The most distinctive residue at this site is a strand glutamate that sits between a pair of the binder's arginines, next to a small patch of alanines. It belongs to the target, a DUF3168 domain-containing protein (possibly just one domain of it), and the binder is a 63-residue minibinder.

Target sequence: MGPSIELQKLLYDTLRANTAIMAVVGGVYDRVPTSPYGTKNAYISFGPSDVVDDTADCVTSGIHSFQLDVWSKAVGQVEAKTIVDLIYRALHEQELVLTDNALAEIRVDFRRVFTDSDGLTTHGVASVTATIEEPEE

Starting binder: MSPAERVELERRRRFAIQRLRRILVLLGRDPDDRRDLTAAEFASLTPPDQALYRRWKRLMAMN

The predicted pose of the binder on its target:
Amino acid sequence: MGPSIELQKLLYDTLRANTAIMAVVGGVYDRVPTSPYGTKNAYISFGPSDVVDDTADCVTSGIHSFQLDVWSKAVGQVEAKTIVDLIYRALHEQELVLTDNALAEIRVDFRRVFTDSDGLTTHGVASVTATIEEPEE
Amino acid sequence: MSPAERVELERRRRFAIQRLRRILVLLGRDPDDRRDLTAAEFASLTPPDQALYRRWKRLMAMN
Repeated sequence: MGPSIELQKLLYDTLRANTAIMAVVGGVYDRVPTSPYGTKNAYISFGPSDVVDDTADCVTSGIHSFQLDVWSKAVGQVEAKTIVDLIYRALHEQELVLTDNALAEIRVDFRRVFTDSDGLTTHGVASVTATIEEPEE
Repeated sequence: MSPAERVELERRRRFAIQRLRRILVLLGRDPDDRRDLTAAEFASLTPPDQALYRRWKRLMAMN
């Protein structure tokens, strides 16, 4: 499995397995459905991702960046801030493991919460950075 | 090496040491016993863990 795909699966599975997160979000989505909130006031979606090559000495390595977006229609910013902090605790410097690739480290380098341009939705951002090596055959 | 590059190397070394400690525990060794793995020990690791072990060695060899 390619490292970017496996990282997305790890993030998805880790967030979905977190009971505190799942108690407050309607779901975690790559493609946001028509009713993303379900019975909740928030959801998480996968945002932009990129890879910066970190290959050296015949070792295939990349620094992967992956944005997680929190969307909340609750009044004020407290719900979005809570969810962003739960994401941070679930991922930041955790000893998570990939199956096909080597996860050297994972961090949440950046967190931001702001009111969306519609004035009603709070948007949270958690930027995830992971260093992943592709082992030889 | 610049001060910023030194800070980054030391950060990467810290994470590599965490990964090494897990590998040593999987092998039934003291996680602070950083003697090189035997060939048999290394071969028993999964390919990702072999890569993490080699990464630790590379990072420690940098000046």

All structures and outcomes here come from computation, and none has been measured in an experiment.

That glutamate is target E133, paired with R55 and R58 on binder helix 3. On the same helix, L52 covers target A102 and A104, while P47 and P48 rest against target loops. On binder helix 1, R11 and R12 pair with target E105 and D54 respectively, F15 lies across E93 and E105, and R19 hydrogen-bonds to the target backbone.

## Variant 1: Q18R

The predicted verdict on Q18R is greatly reduced binding. Binder Q18, on helix 1, only grazes target E95. An arginine looks like a natural partner for that glutamate, but the variant cannot be placed reliably on the target, so the contacts offer no explanation.

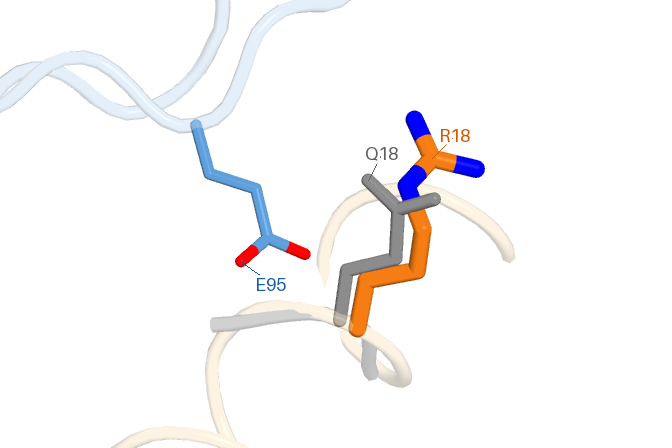
Q18R near target E95, overlaid on the earlier pose, with the old side chain gray, the new one orange and target residues blue. Here and below, any dashes link polar atoms that lie close in one sampled model; some don't hold up in repeat predictions, and the text doesn't count them.

## Variant 2: R19F and R55K

Introduced together, R19F and R55K are a major setback for predicted binding. Binder R19 hydrogen-bonds to the backbone of target L96 and L103, while R55 lies against A104 and pairs with E133. No dependable complex emerges. Phenylalanine cannot donate those hydrogen bonds and lysine has less reach than arginine, so either could be responsible.

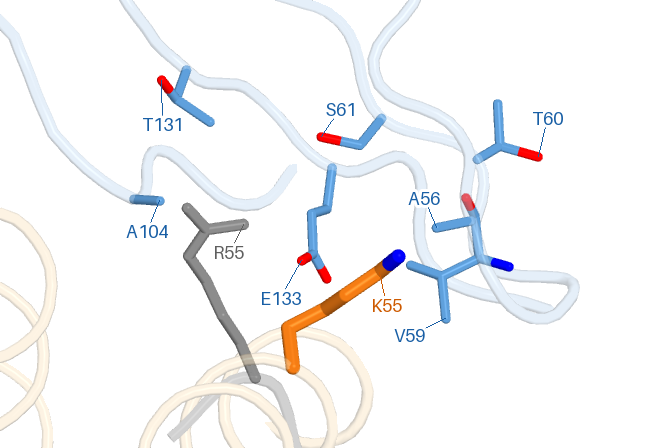
R55K overlaid on the earlier pose, with target V59, A104, T131 and E133.

## Variant 3: F15I and Q18M

What F15I and Q18M do to modelled binding is weaken it sharply. On helix 1, M18 gains closer contact with target E95, but I15 touches only E105, where the ring also spanned E93. Losing that broad aromatic face is a plausible cause, though the replacements are not separated.

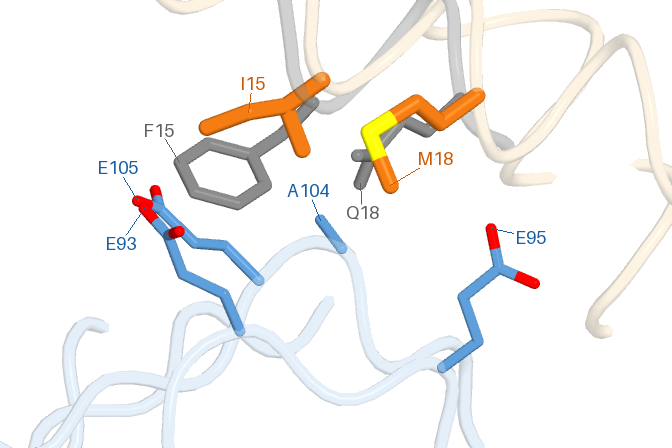
F15I and Q18M with target E93, E95, A104 and E105.

## Variant 4: L52M

The L52M variant is expected to bind far more weakly than the best design so far. Methionine keeps leucine's contacts with target A102 and A104 and adds L103, and binder R54 gains a salt bridge to target E136. Those gains do not explain the drop. Perhaps branched leucine fits the alanine patch better than a longer, floppier chain.

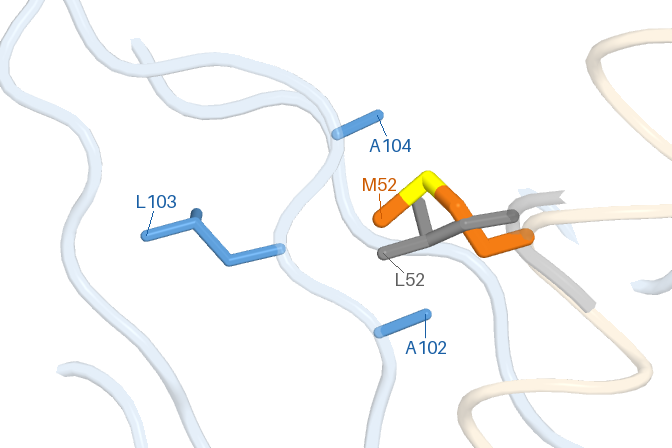
L52M with target A102, L103 and A104.

## Variant 5: R11V

Once R11V is introduced, the computed interaction weakens greatly. Binder R11 forms a salt bridge with target E105 despite sitting near the positive R107. Valine loses the bridge and merely brushes R107, while binder E8 ends up near the like-charged E105. The attraction to E105 apparently outweighs any repulsion between the arginines.

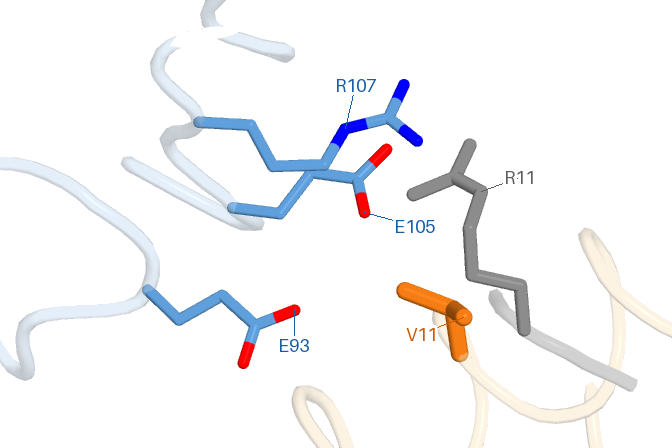
R11V with target E93, E105 and R107.

## Variant 6: L52F and R54E

The combination of L52F and R54E badly hurts predicted binding. Beforehand, binder L52 sits on the target's alanine patch and R54 just reaches target E136; afterwards, the binder's placement is uncertain. The ring may be too bulky, the new acid may be repelled by E136, or both.

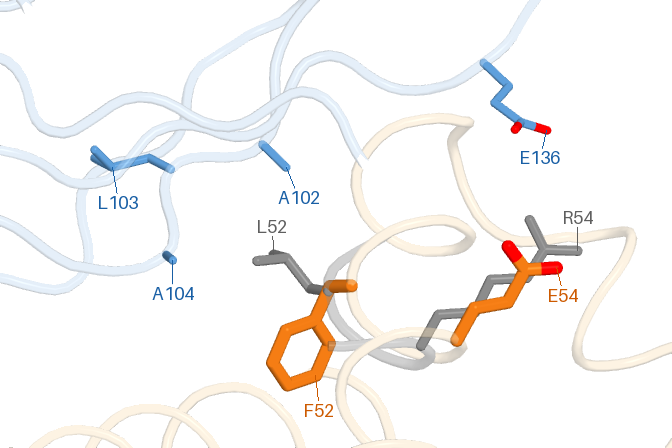
L52F and R54E overlaid on the earlier pose, with target A102, L103, A104 and E136.

## Variant 7: R19L

The computed verdict on R19L is much weaker binding. Leucine's side chain cannot replace the hydrogen bonds from R19 to the backbone of target L96 and L103, and no convincing complex results. With nothing else changed, this suggests that the exposed backbone needs a polar partner.

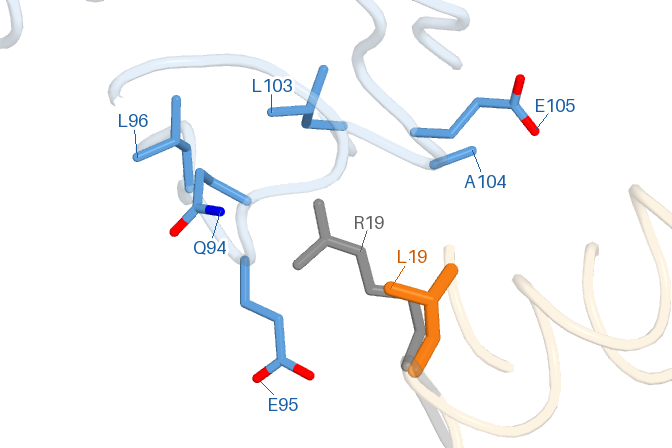
R19L overlaid on the earlier pose, with target L96, L103, A104 and their neighbours.

## Variant 8: Q50R

Introduced into this binder, Q50R is an improvement for predicted binding. Neither residue at this helix 3 position holds a consistent contact with the target, so the reason is unclear. Extra positive charge may suit such an acidic surface from a distance. Q50R is carried forward.

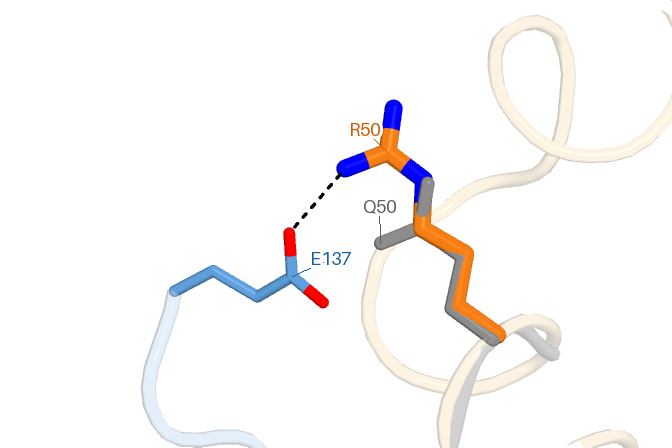
Q50R with target E137.

## Variant 9: R55L

What R55L does to computed binding is weaken it severely. Binder R55 lies against target A104 and forms a salt bridge with E133, whereas leucine only skims A104, T131 and E133. Contacts shift elsewhere too: binder P48 leaves target A102 and P135, and R22 leaves V97. New ones, including binder E8 pairing with target R107, do not compensate. Arginine's length and charge probably help seat helix 3.

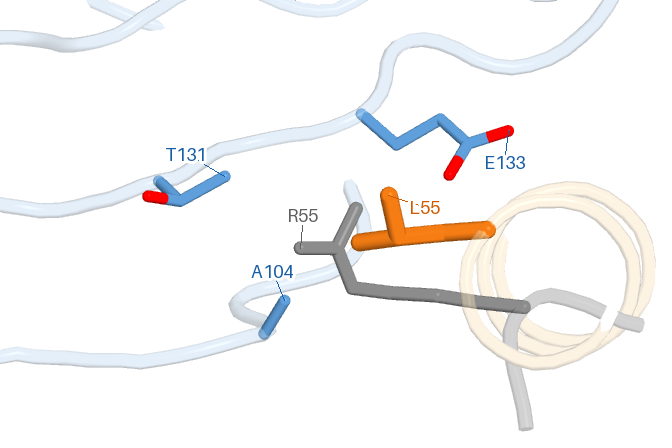
R55L with target A104, T131 and E133.

## Variant 10: R19N

The R19N variant is expected to bind more strongly than the best design so far. Asparagine trades arginine's hydrogen bonds to the backbone of target L96 and L103 for bonding to the backbone of A104. Since the similarly sized leucine fares poorly, hydrogen bonding seems to matter more here than length or charge. R19N is kept alongside Q50R.

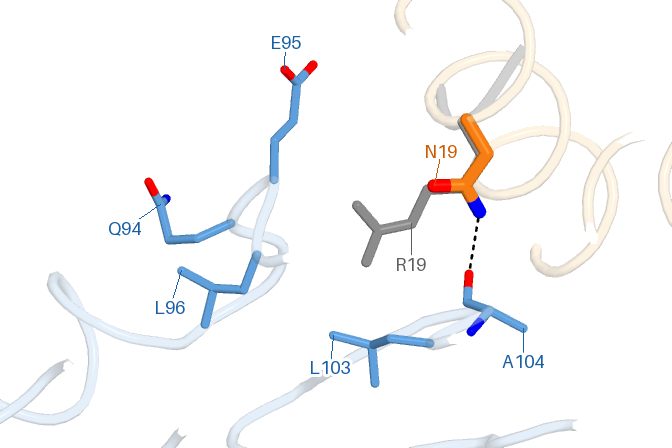
R19N with target L96, L103, A104 and their neighbours.

## Variant 11: P47W and L52Y

Once P47W and L52Y are introduced, the modelled interaction becomes far weaker. Both aromatics touch more of the target: W47 spreads from P135 onto N101, A102, E133 and E134, and Y52 leaves A104 but hydrogen-bonds to the backbone of L98 and L103. On helix 1, however, N19 loses its bond to target A104, and R11 cedes its E105 salt bridge to R12. Bulk on one helix may be disturbing the other, though neither replacement can be singled out.

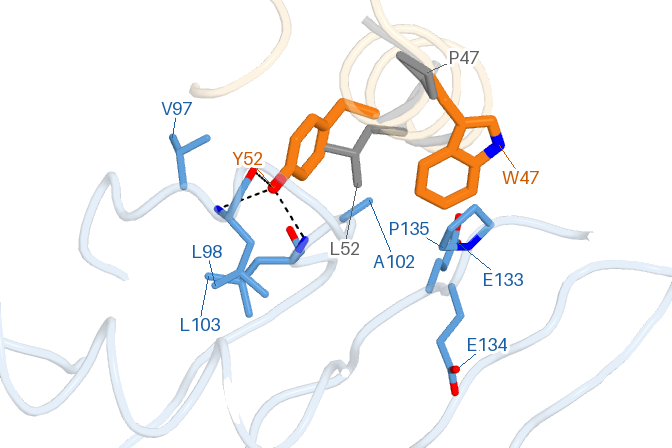
P47W and L52Y with target residues including L98, A102, L103 and P135.

## Variant 12: Q18R and N19V

Combining Q18R with N19V hurts predicted binding a great deal. The binder docks differently, with R18 pairing with target E105 where Q18 had rested on E95. V19 touches target A104 but cannot make asparagine's hydrogen bond. That fits the R19L result, although the second replacement and the altered pose blur the cause.

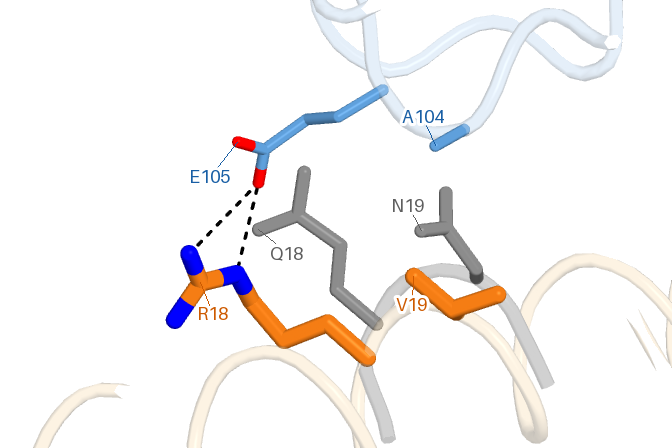
Q18R and N19V with target A104 and E105, the old binder overlaid on the new pose.

## Variant 13: R14Y

The predicted verdict on R14Y is essentially unchanged binding. In the best design so far, R14 on helix 1 forms a salt bridge with target E93, and tyrosine makes no lasting contact in its place. This bridge appears dispensable, as solvent-exposed ones often are. The design keeps R14.

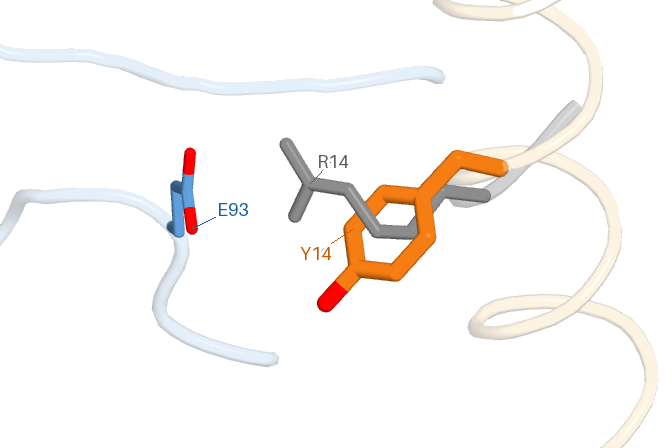
R14Y with target E93.

## Variant 14: R12E

Introduced into this binder, R12E is a large setback for modelled binding. By this stage binder R12 has only glancing contact with target D54 and E105, yet reversing its charge leaves no trustworthy pose. Repulsion from those acids is the likely reason, so even a lightly engaged position can be sensitive to charge.

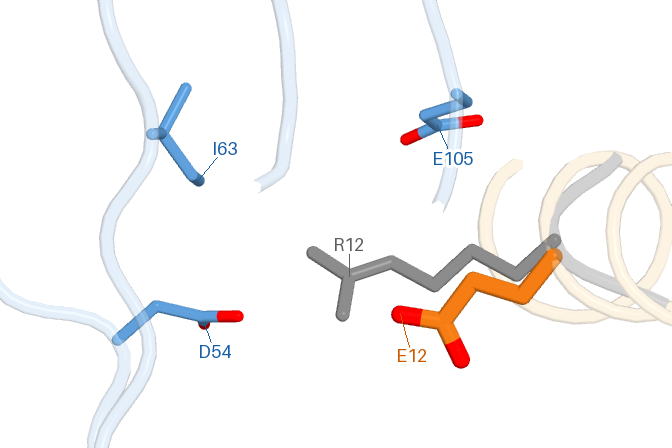
R12E overlaid on the earlier pose, with target D54, I63 and E105.

## Variant 15: E8T and Q18R

What E8T and Q18R do to predicted binding is strengthen it. Binder Q18 simply rests on target E95, while R18 adds a salt bridge to it and a hydrogen bond to the backbone of E93. Position 8, also on helix 1, has no persistent target contact before or after, though E8T removes a negative charge.

It is tempting to credit R18, but Q18R alone does very poorly in the starting design. Its value may depend on T8, N19 or R50. Both replacements are carried forward.

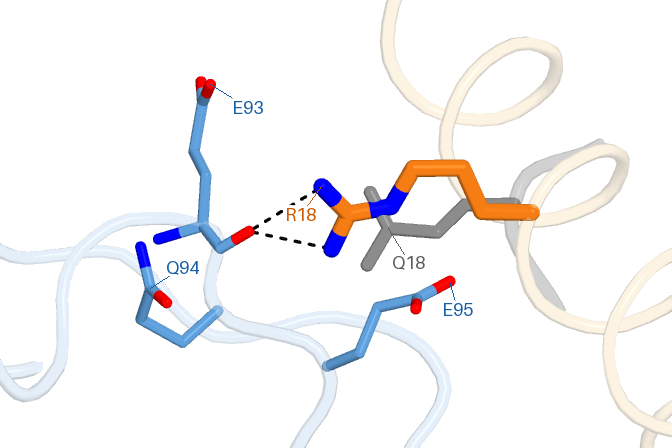
Q18R with target E93, Q94 and E95.

## Variant 16: R58M

The R58M variant is expected to bind more weakly than the best design so far. Binder R58 leans on target V59 and pairs with E133, and methionine maintains neither contact. The penalty is milder than for R55L, suggesting that R58 is the secondary partner of E133.

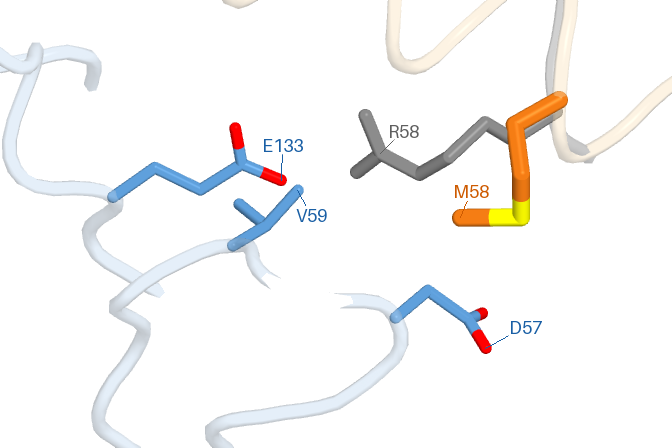
R58M with target D57, V59 and E133.

## Variant 17: L52Y

Once L52Y is introduced alone, the computed interaction weakens drastically. With leucine the binder sits on target A102 and A104; with tyrosine it finds no well-defined position. Together with the methionine and phenylalanine variants, this points to a patch that is selective about shape.

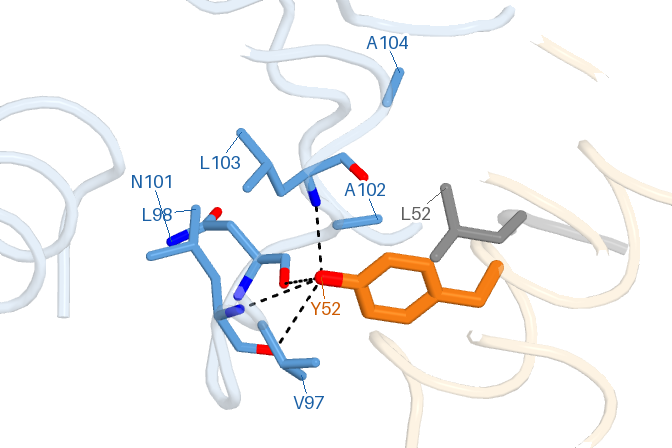
L52Y overlaid on the earlier pose, with target A102, L103, A104 and their neighbours.

## The best design and what the target wants

The best design overall is variant 15, which carries E8T, Q18R, R19N and Q50R. Its interface is confidently modelled, and its predicted binding is far better than that of the start.

Final binder: MSPAERVTLERRRRFAIRNLRRILVLLGRDPDDRRDLTAAEFASLTPPDRALYRRWKRLMAMN

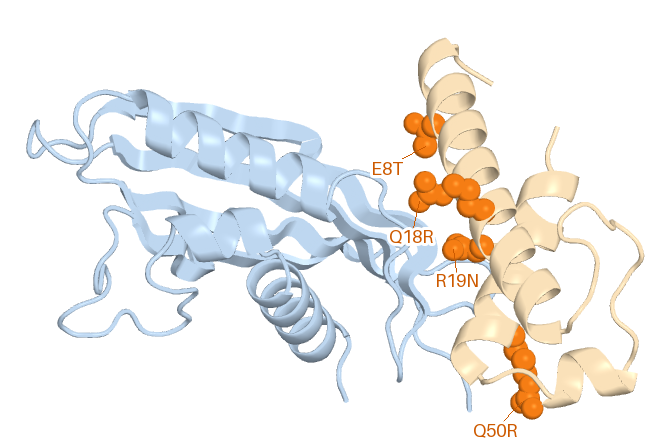
The final complex, with the target pale blue, the binder pale orange and the side chains that differ from the start as orange spheres.

The predictions favor a binder that meets this acidic site with well-placed arginines around a compact hydrophobic contact. On helix 3, that means leucine at 52 over target A102 and A104, with arginines at 55 and 58 for E133. P47 and P48 stay against the target loops, though neither is tested alone.

On helix 1, they favor arginine at 11 for target E105 and a hydrogen-bonding side chain at 19 for the target backbone, with asparagine the best of those tried. Phenylalanine at 15 across E93 and E105 is supported only by a paired replacement, and arginine at 18 for E95 is favored only in the final context. Away from the direct contacts, arginine is preferred over glutamine at 50.

The predictions argue against hydrophobic residues at binder position 19, longer or aromatic ones at 52, an acid at 12, and nonpolar substitutes for the arginines at 11, 55 and 58. They also give no reason to chase extra contacts at the expense of the existing salt bridges and backbone hydrogen bonding that appear to hold this interface in place.